# Designing a minibinder against EngB

The target is EngB, a probable GTP-binding protein from Gammaproteobacteria.

Target sequence: MAERRHTTSLISSMPELTARDFRTMRFLLSAPKLSALPPADRCEIAFAGRSNAGKSSALNALCEQGNLARTSKTPGRTQAINFFDNDRLRFADLPGYGFARVPPAIKAEWGALIEGYLAERETLAGIVLIMDARRPLLDFDRQLIEWGSAYGLAFHLMLTKADKLSRNEQHNVLRRTRAAVEGATAQLFSSTKRIGIEEARAAISALVPDDESDGDDPLIETSD

The site spans two helical stretches and their neighboring loops, and the binder is a 63-residue, three-helix miniprotein.

Starting binder: MISLEELARRYAALVSGAPEVHAAVLLARLRDYGADDPERATERGRRAYAFQERRLRREGVIP

Predicted structure:
Amino acid sequence: MAERRHTTSLISSMPELTARDFRTMRFLLSAPKLSALPPADRCEIAFAGRSNAGKSSALNALCEQGNLARTSKTPGRTQAINFFDNDRLRFADLPGYGFARVPPAIKAEWGALIEGYLAERETLAGIVLIMDARRPLLDFDRQLIEWGSAYGLAFHLMLTKADKLSRNEQHNVLRRTRAAVEGATAQLFSSTKRIGIEEARAAISALVPDDESDGDDPLIETSD
Amino acid sequence: MISLEELARRYAALVSGAPEVHAAVLLARLRDYGADDPERATERGRRAYAFQERRLRREGVIP
């Protein structure tokens, strides 16, 4: 009945992450195509957003490492997923989507990589979507939300650079963002002012499913 | 109740590119998730089905 009872549950699938689970993240590899993904052997959380929305700064702040995301970039590669992991989970740093004026072939290449990852990655549990609080829910943001939602992925929305907004603006953008994406969680965030770091870690912890059901149901759950 | 095949087909028609490929991939994933069987559905399956149901209701395809 209970294959992984008391101690195994605490070791392999703790429902709540700690600061250590973020501090121990290390670069794993860069995957320019789906055939180059690492083995699907642990829970994955994807980070997405426009390249100037503060995704790298947010990752570095969450992981307490000033150069983690930037040191993972491979020279000459523009459309690759950068992976970071430890013994509990993996972060997939999705390539920032380009501007509206990129050639259609480049946009299509980005789309094929991202949608394929969302559709086919069995250990992907959820998506942290990074959006500049001053310009949230741009067309690419909405497209990503639609793709992930179609494949049943959960979203946490981070409105970055919140220190650039007044309190009233912060309240209004948060309310509008929550209303626009049913079922998603959302927060304000600032790497530079260190606003929302613990809230973000808790939200990421909540994206990790307790999918190690101990029932003897033959249901094919996304096992780790 | 609309079938997983019809849900996948309707979603794929909204995306650009190769709609038949998108429909096939989505259908395979919805089946893996057990999305049309409440007793077998994973959490991803439940979310995926609910998203499509809301979209179809919004578009007037179902009540």
């Amino acid at each position: 009945m209970a294959e992984r009872r008391h101690t195994t549950s605490l070791i392999s699938s703790m429902p709540e992450l700690t600061a250590r689970d973020f501090r121990t993240m290390r670069f794993l590899l860069s995957a320019p195509k789906l055939s180059a993904l690492p083995p699907a052997d642990r829970c994955e959380i994807a980070f997405a957003g426009r390249s100037n929305a503060g995704k790298s700064s947010a990752l570095n702040a969450l992981c307490e490492q000033g150069n983690l995301a930037r040191t993972s970039k491979t020279p000459g590669r523009t459309q690759a997923i950068n992976f970071f992991d430890n013994d509990r989970l993996r972060f997939a740093d999705l390539p920032g989507y380009g501007f509206a004026r990129v050639p259609p072939a480049i946009k299509a290449e980005w789309g094929a990589l991202i949608e394929g990852y969302l559709a086919e990655r069995e250990t992907l549990a959820g998506i942290v979507l990074i959006m500049d609080a001053r310009r949230p829910l741009l067309d690419f943001d909405r497209q990503l939300i639609e793709w992930g939602s179609a494949y049943g992925l959960a979203f946490h929305l981070m409105l970055t650079k919140a220190d650039k907004l007044s309190r009233n603006e912060q309240h209004n953008v948060l309310r509008r963002t929550r209303a626009a994406v049913e079922g998603a969680t959302a927060q304000l965030f600032s790497s530079t002012k260190r606003i929302g770091i613990e809230e973000a870690r808790a939200a990421i912890s909540a994206l990790v499913p307790d999918d190690e059901s101990d029932g003897d149901d033959p249901l094919i759950e996304t096992s780790d | 109740m609309i079938s997983l095949e019809e849900l996948a087909r309707r979603y794929a028609a909204l995306v650009s590119g190769a709609p038949e490929v998108h429909a096939a991939v989505l259908l395979a994933r919805l089946r893996d998730y057990g999305a049309d069987d409440p007793e077998r559905a994973t959490e991803r399956g439940r979310r995926a089905y609910a998203f499509q149901e809301r979209r179809l209701r919004r578009e007037g395809v179902i009540p």

One target stretch carries Glu115 and Ala119, followed by a loop with Glu122 and Leu124. The other carries Glu146, Ser149, Ala150 and Tyr151, then turns into a loop at Gly152, with Glu182 also at the site. Residues numbered above 63 always belong to the target, and all others named here to the binder. Every structure and binding effect described is computed, not measured.

## 1. A48M+Q52L

On the binder's third helix, Ala48 only grazes target residues Ser149 through Gly152, and Gln52 just reaches Ala150. Would A48M+Q52L strengthen the grip?

Yes, predicted binding is far stronger, and both edits are carried forward. Met48 rests against Ala150 and Tyr151, and Leu52 against Ala150. Elsewhere, Tyr11 gains a hydrogen bond to Glu146, while Arg47 leaves Ala154. Better burial of a nonpolar patch probably helps, though neither edit can be credited alone.

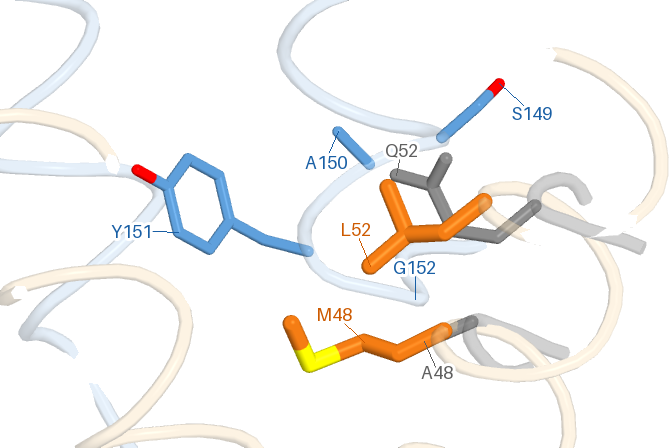
A48M+Q52L, with old side chains gray, new ones orange, and target residues Ser149 through Gly152 blue. These views use one predicted model apiece and draw its polar contacts as dashes; only those that persist from model to model count as bonds in the text.

## 2. R29A

Arg29, on the second helix, lies against the target's Ala119 and Tyr151. Could R29A boost affinity?

No, predicted binding falls below that of the best design so far. Ala29 still touches Tyr151 but loses Ala119, suggesting that this position needs a longer reach.

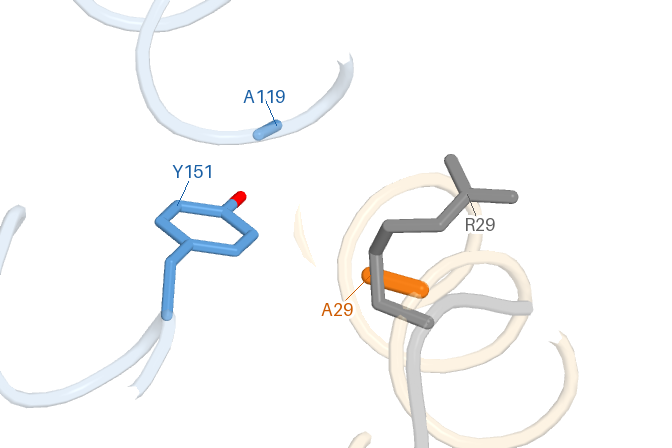
R29A beside target Ala119 and Tyr151.

## 3. V25Y+F51Q

Val25, on the second helix, touches Tyr151, while Phe51, on the third, covers Glu146, Ser149 and Ala150. Would V25Y+F51Q be preferred over the best design so far?

No, it is predicted to bind far worse. No reliable placement on the target emerges, so there are no new contacts to interpret, and the blame cannot be divided between the edits.

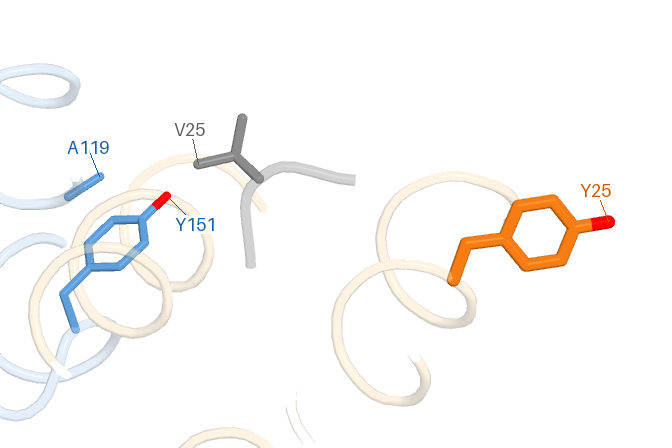
V25Y laid onto the earlier design's pose, near target Ala119 and Tyr151.

## 4. R47K

Arg47, on the third helix, leans on the target's Gly152 and hydrogen-bonds to its backbone. Does R47K leave the target more firmly bound?

No, much less firmly, by prediction. Lys47 only brushes Gly152, and Arg44 loses its hydrogen bond to the Leu118 backbone. Since lysine keeps the charge, what matters is probably arginine's reach and its flat, hydrogen-bonding guanidinium group.

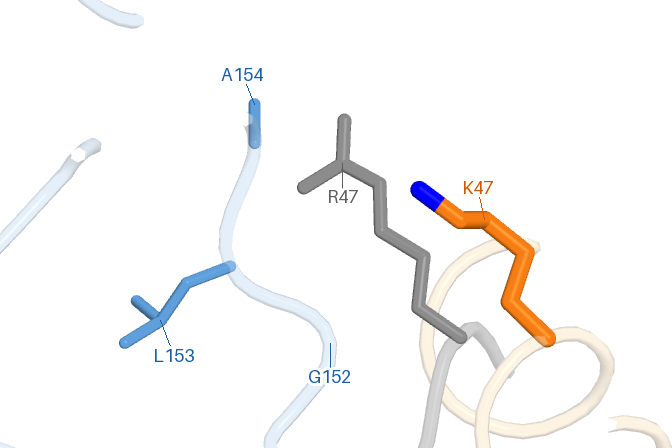
R47K beside target Gly152, Leu153 and Ala154.

## 5. H22R+F51L

His22, on the second helix, hydrogen-bonds to Glu115, and Phe51 spans Glu146, Ser149 and Ala150. Is it true that H22R+F51L would leave binding unaffected?

No, computed binding drops sharply. The binder sits differently, and neither new side chain holds a lasting contact. Losing the aromatic ring may be responsible, but this pair alone cannot show that.

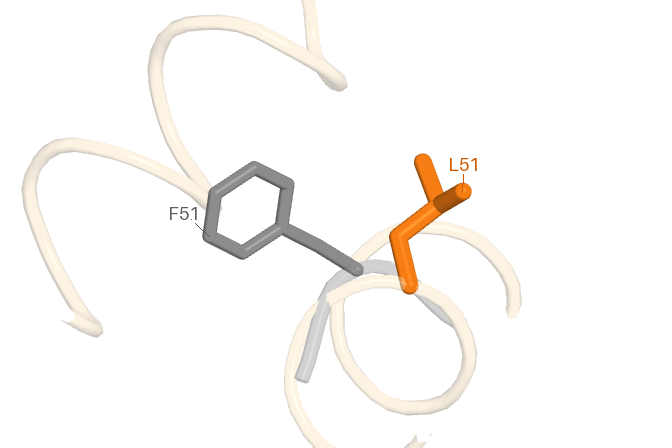
F51L, with the old binder laid onto the new pose.

## 6. R29K

Arg29 still rests on the target's Ala119 and Tyr151. Would R29K tighten the binder's hold?

Yes, modelled binding strengthens, and R29K joins A48M+Q52L in the best design so far. Lys29 hydrogen-bonds to the Ala119 backbone and forms a salt bridge with Glu122. Its compact charged tip seems to fit between these partners better than arginine's broad one.

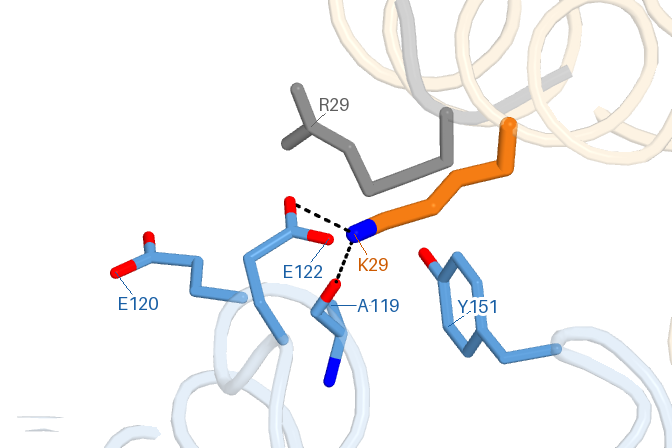
R29K among target Ala119, Glu120, Glu122 and Tyr151.

## 7. R44H

From the third helix, Arg44 hydrogen-bonds to the backbones of Leu124 and Tyr151 and lies along Gly152 and Leu153. Could R44H raise affinity?

No, expected affinity falls steeply, and the binding arrangement becomes uncertain. Histidine is probably too short to bridge backbone groups in separate target segments as arginine does.

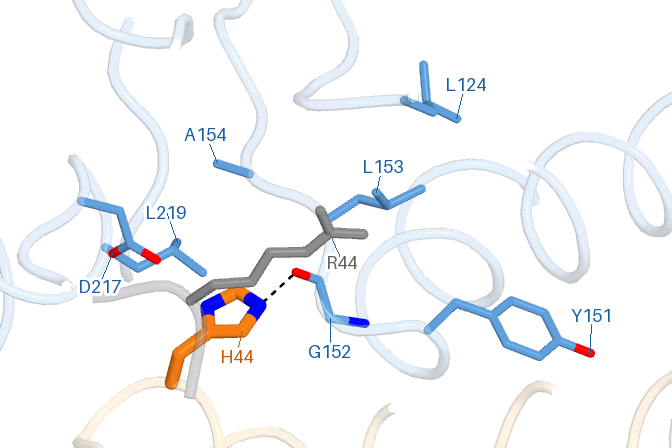
R44H near target Leu124, Tyr151, Gly152 and Leu153.

## 8. F51H

Phe51 lays its ring across the target helix at Glu146, Ser149 and Ala150. Would F51H be the better choice for engaging EngB?

No, the predictions strongly prefer the best design so far. The variant cannot be placed with confidence. Histidine is aromatic too, but its smaller, more polar ring likely covers this surface poorly.

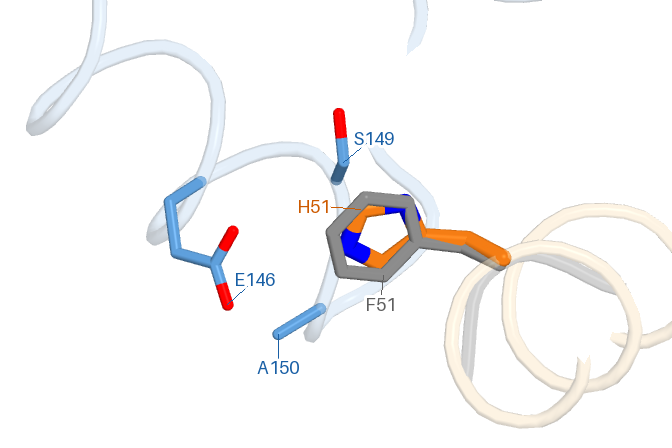
F51H laid onto the earlier design's pose, beside target Glu146, Ser149 and Ala150.

## 9. R47A

Return to Arg47 and its hydrogen bond to the Gly152 backbone. What do you think: does R47A hold the target more firmly?

No, the predicted hold is far looser. Ala47 makes no stable contact, and Lys29 loses its bond to Ala119. As with lysine here, giving up the bond to Gly152 appears costly.

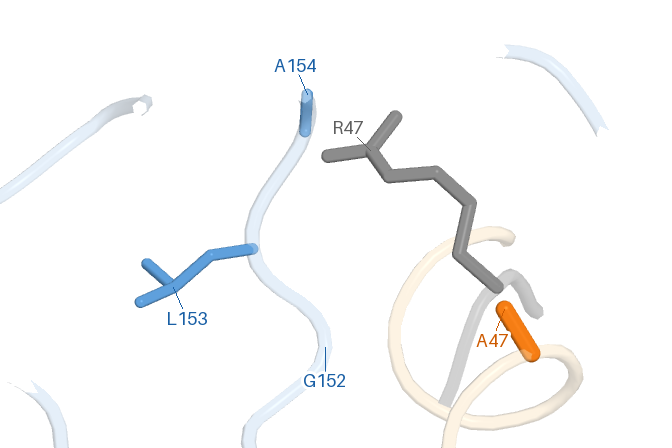
R47A near target Gly152, Leu153 and Ala154.

## 10. M48Y

Met48 nestles against the target's Ala150 and Tyr151. Is binding indifferent to M48Y?

No, predicted binding drops greatly, with no dependable arrangement of the complex. A rigid, bulky tyrosine may not fit a space to which flexible methionine can adapt.

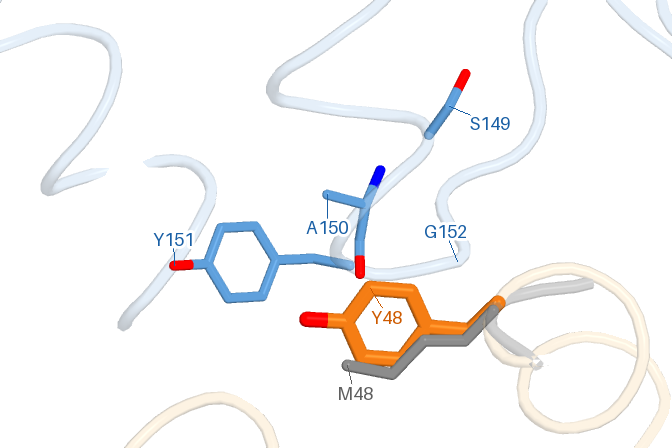
M48Y laid onto the earlier design's pose, by target Ser149 through Gly152.

## 11. L26M

Leu26, on the second helix, presses against Tyr151. Would L26M strengthen the grip?

No, the modelled grip weakens. Yet Met26 touches both Ala150 and Tyr151, and Lys29 gains contact with Tyr151. The contacts do not explain the loss: touching more of the target is no guarantee of improvement.

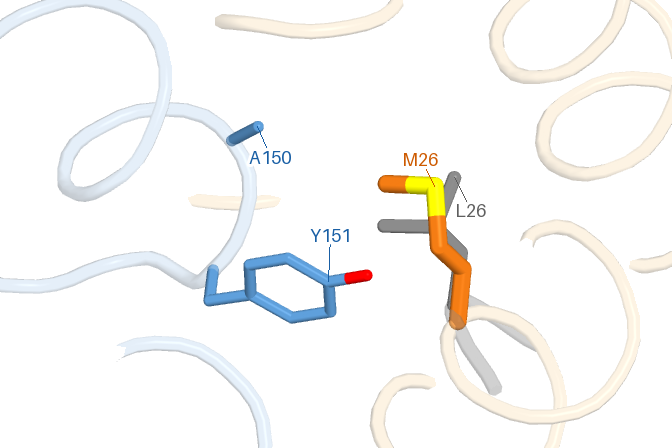
L26M beside target Ala150 and Tyr151.

## 12. R47W+F51H

Arg47 holds the Gly152 backbone, while Phe51 covers the target helix just before it. Could R47W+F51H boost binding?

No, predicted binding is much reduced. Trp47 meets Ser149 and Gly152, His51 hydrogen-bonds to Glu146, and Tyr11 and His22 gain hydrogen bonds too. But the binder shifts, and Arg44 loses Leu153 and its backbone bonds to Leu124 and Tyr151. The new contacts apparently cannot replace what the arginines provide.

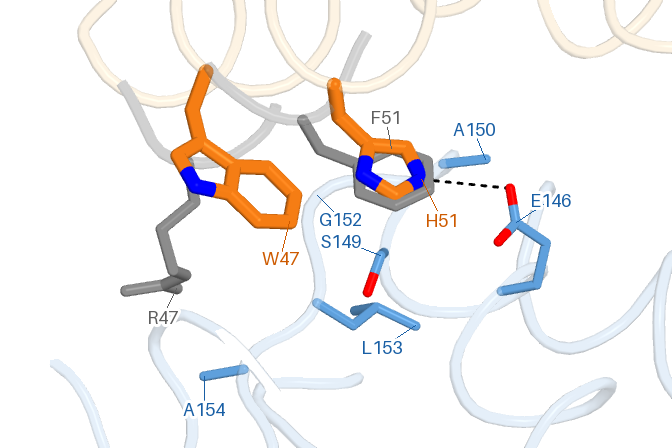
R47W+F51H with target Glu146, Ser149, Ala150 and Gly152.

## 13. V25Y

Val25 sits against the target's Tyr151. Would V25Y alone be preferred over the best design so far?

No, its computed binding is weaker. Tyr25 touches Ala119 and Tyr151 and hydrogen-bonds to the Ala119 backbone, while Lys29 loses its own bond there. The tyrosine seems to displace a useful interaction.

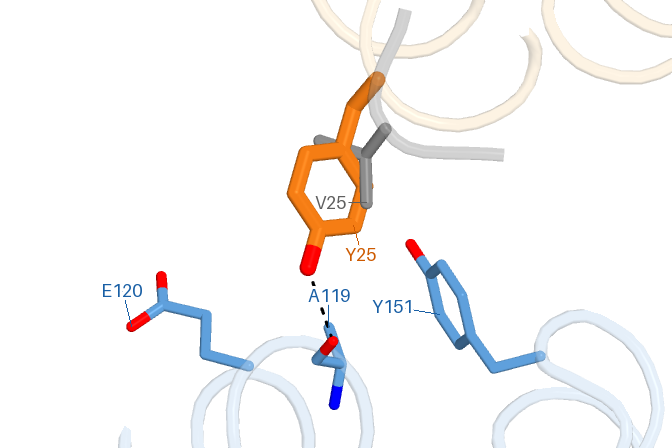
V25Y beside target Ala119, Glu120 and Tyr151.

## 14. R54Y

Arg54, on the third helix, forms a salt bridge with Glu182. Would you expect R54Y to leave the target more firmly bound?

No, it is predicted to be held about as firmly, and the edit is not kept. Tyr54 has no persistent target contact, so the salt bridge probably contributes little, as is common for charge pairs exposed to water.

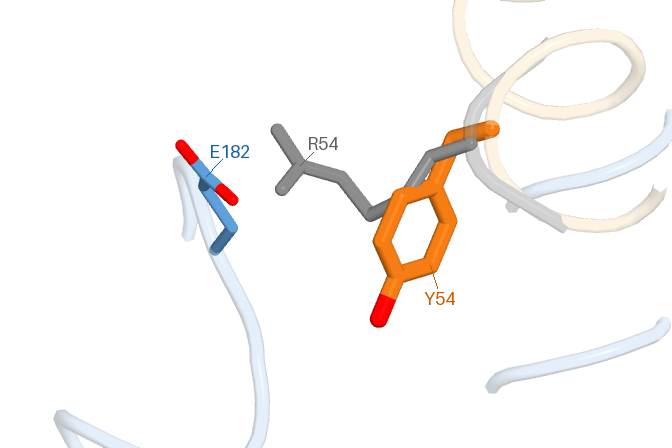
R54Y near target Glu182.

## 15. Y11A+M48L

Tyr11, on the first helix, hydrogen-bonds to Glu146 and touches Ala150, while Met48 covers Ala150 and Tyr151. Is it true that Y11A+M48L leaves binding unchanged?

No, predicted binding falls a long way, and the binder finds no convincing position. Both edits may loosen the packing around Ala150, but their separate effects are unknown.

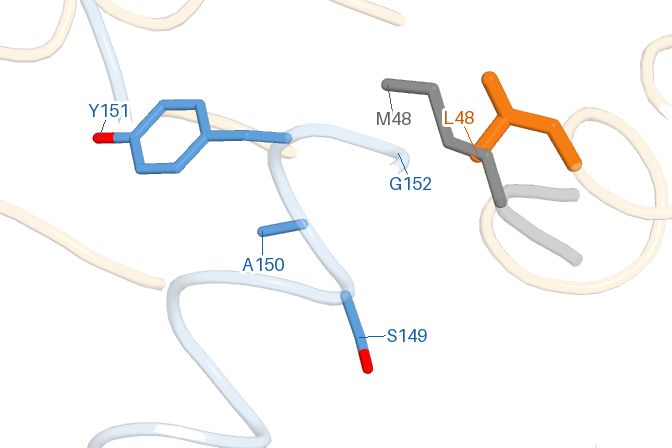
M48L beside target Ser149 through Gly152.

## 16. H22R

In the best design so far, His22 hydrogen-bonds to Tyr151. Would H22R alone strengthen the hold?

No, modelled binding stays roughly where it is, and histidine remains. Arg22 forms a salt bridge with Glu115, but the binder's Asp32 comes near the like-charged Glu122, perhaps offsetting the gain. This points toward F51L as the main problem in design 5, although that design lacks R29K.

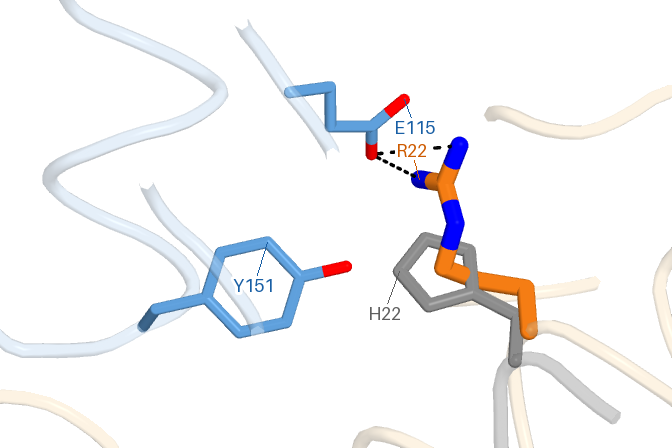
H22R with target Glu115 and Tyr151.

## 17. L52M

Leu52 rests on the target's Ala150. Could L52M boost affinity?

No, predicted affinity stays about level, so leucine is retained. Met52 only skims Ala150, which suggests that close packing here is not essential.

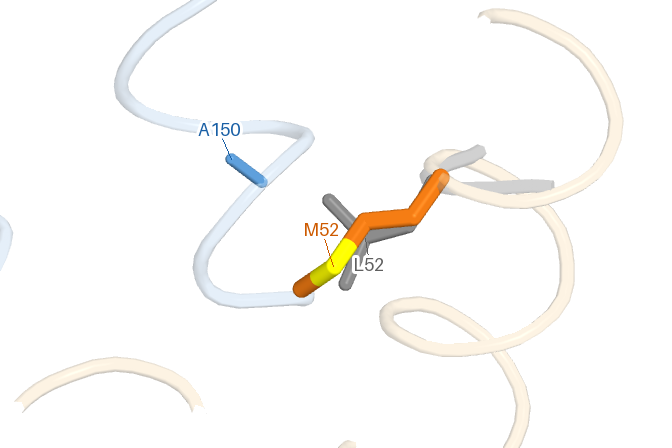
L52M beside target Ala150.

## What EngB wants from a binder

The best design overall carries R29K+A48M+Q52L and is predicted to bind far better than the start, with a confidently modelled interface.

Final binder: MISLEELARRYAALVSGAPEVHAAVLLAKLRDYGADDPERATERGRRMYAFLERRLRREGVIP

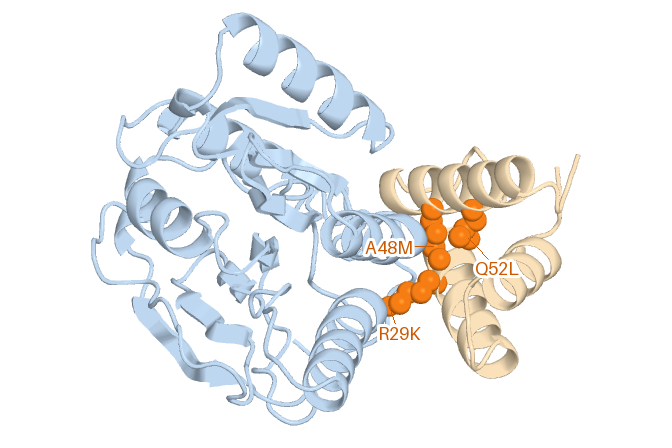
The final complex, with the target pale blue, the binder pale orange, and side chains that differ from the start as orange spheres.

The predictions favor a third helix that combines backbone recognition with nonpolar packing. Arginines at binder positions 44 and 47 reach the target backbone at Leu124, Tyr151 and Gly152. Beside them, flexible Met48 and the hydrophobic ring of Phe51 cover the surface around Ala150, joined by Leu52 and, from the first helix, Tyr11.

On the second helix, they favor valine at 25 and leucine at 26 against Tyr151, and lysine at 29 to reach Ala119 and Glu122. Positions 22, 52 and 54 each tolerate the replacement tried alone.

They argue against replacing Arg44 or Arg47, putting a smaller or more polar side chain at 51, trimming position 29 to alanine, or placing tyrosine at 25 or 48. Extra contacts are a poor trade when they cost the existing hydrogen bonds to the target's backbone.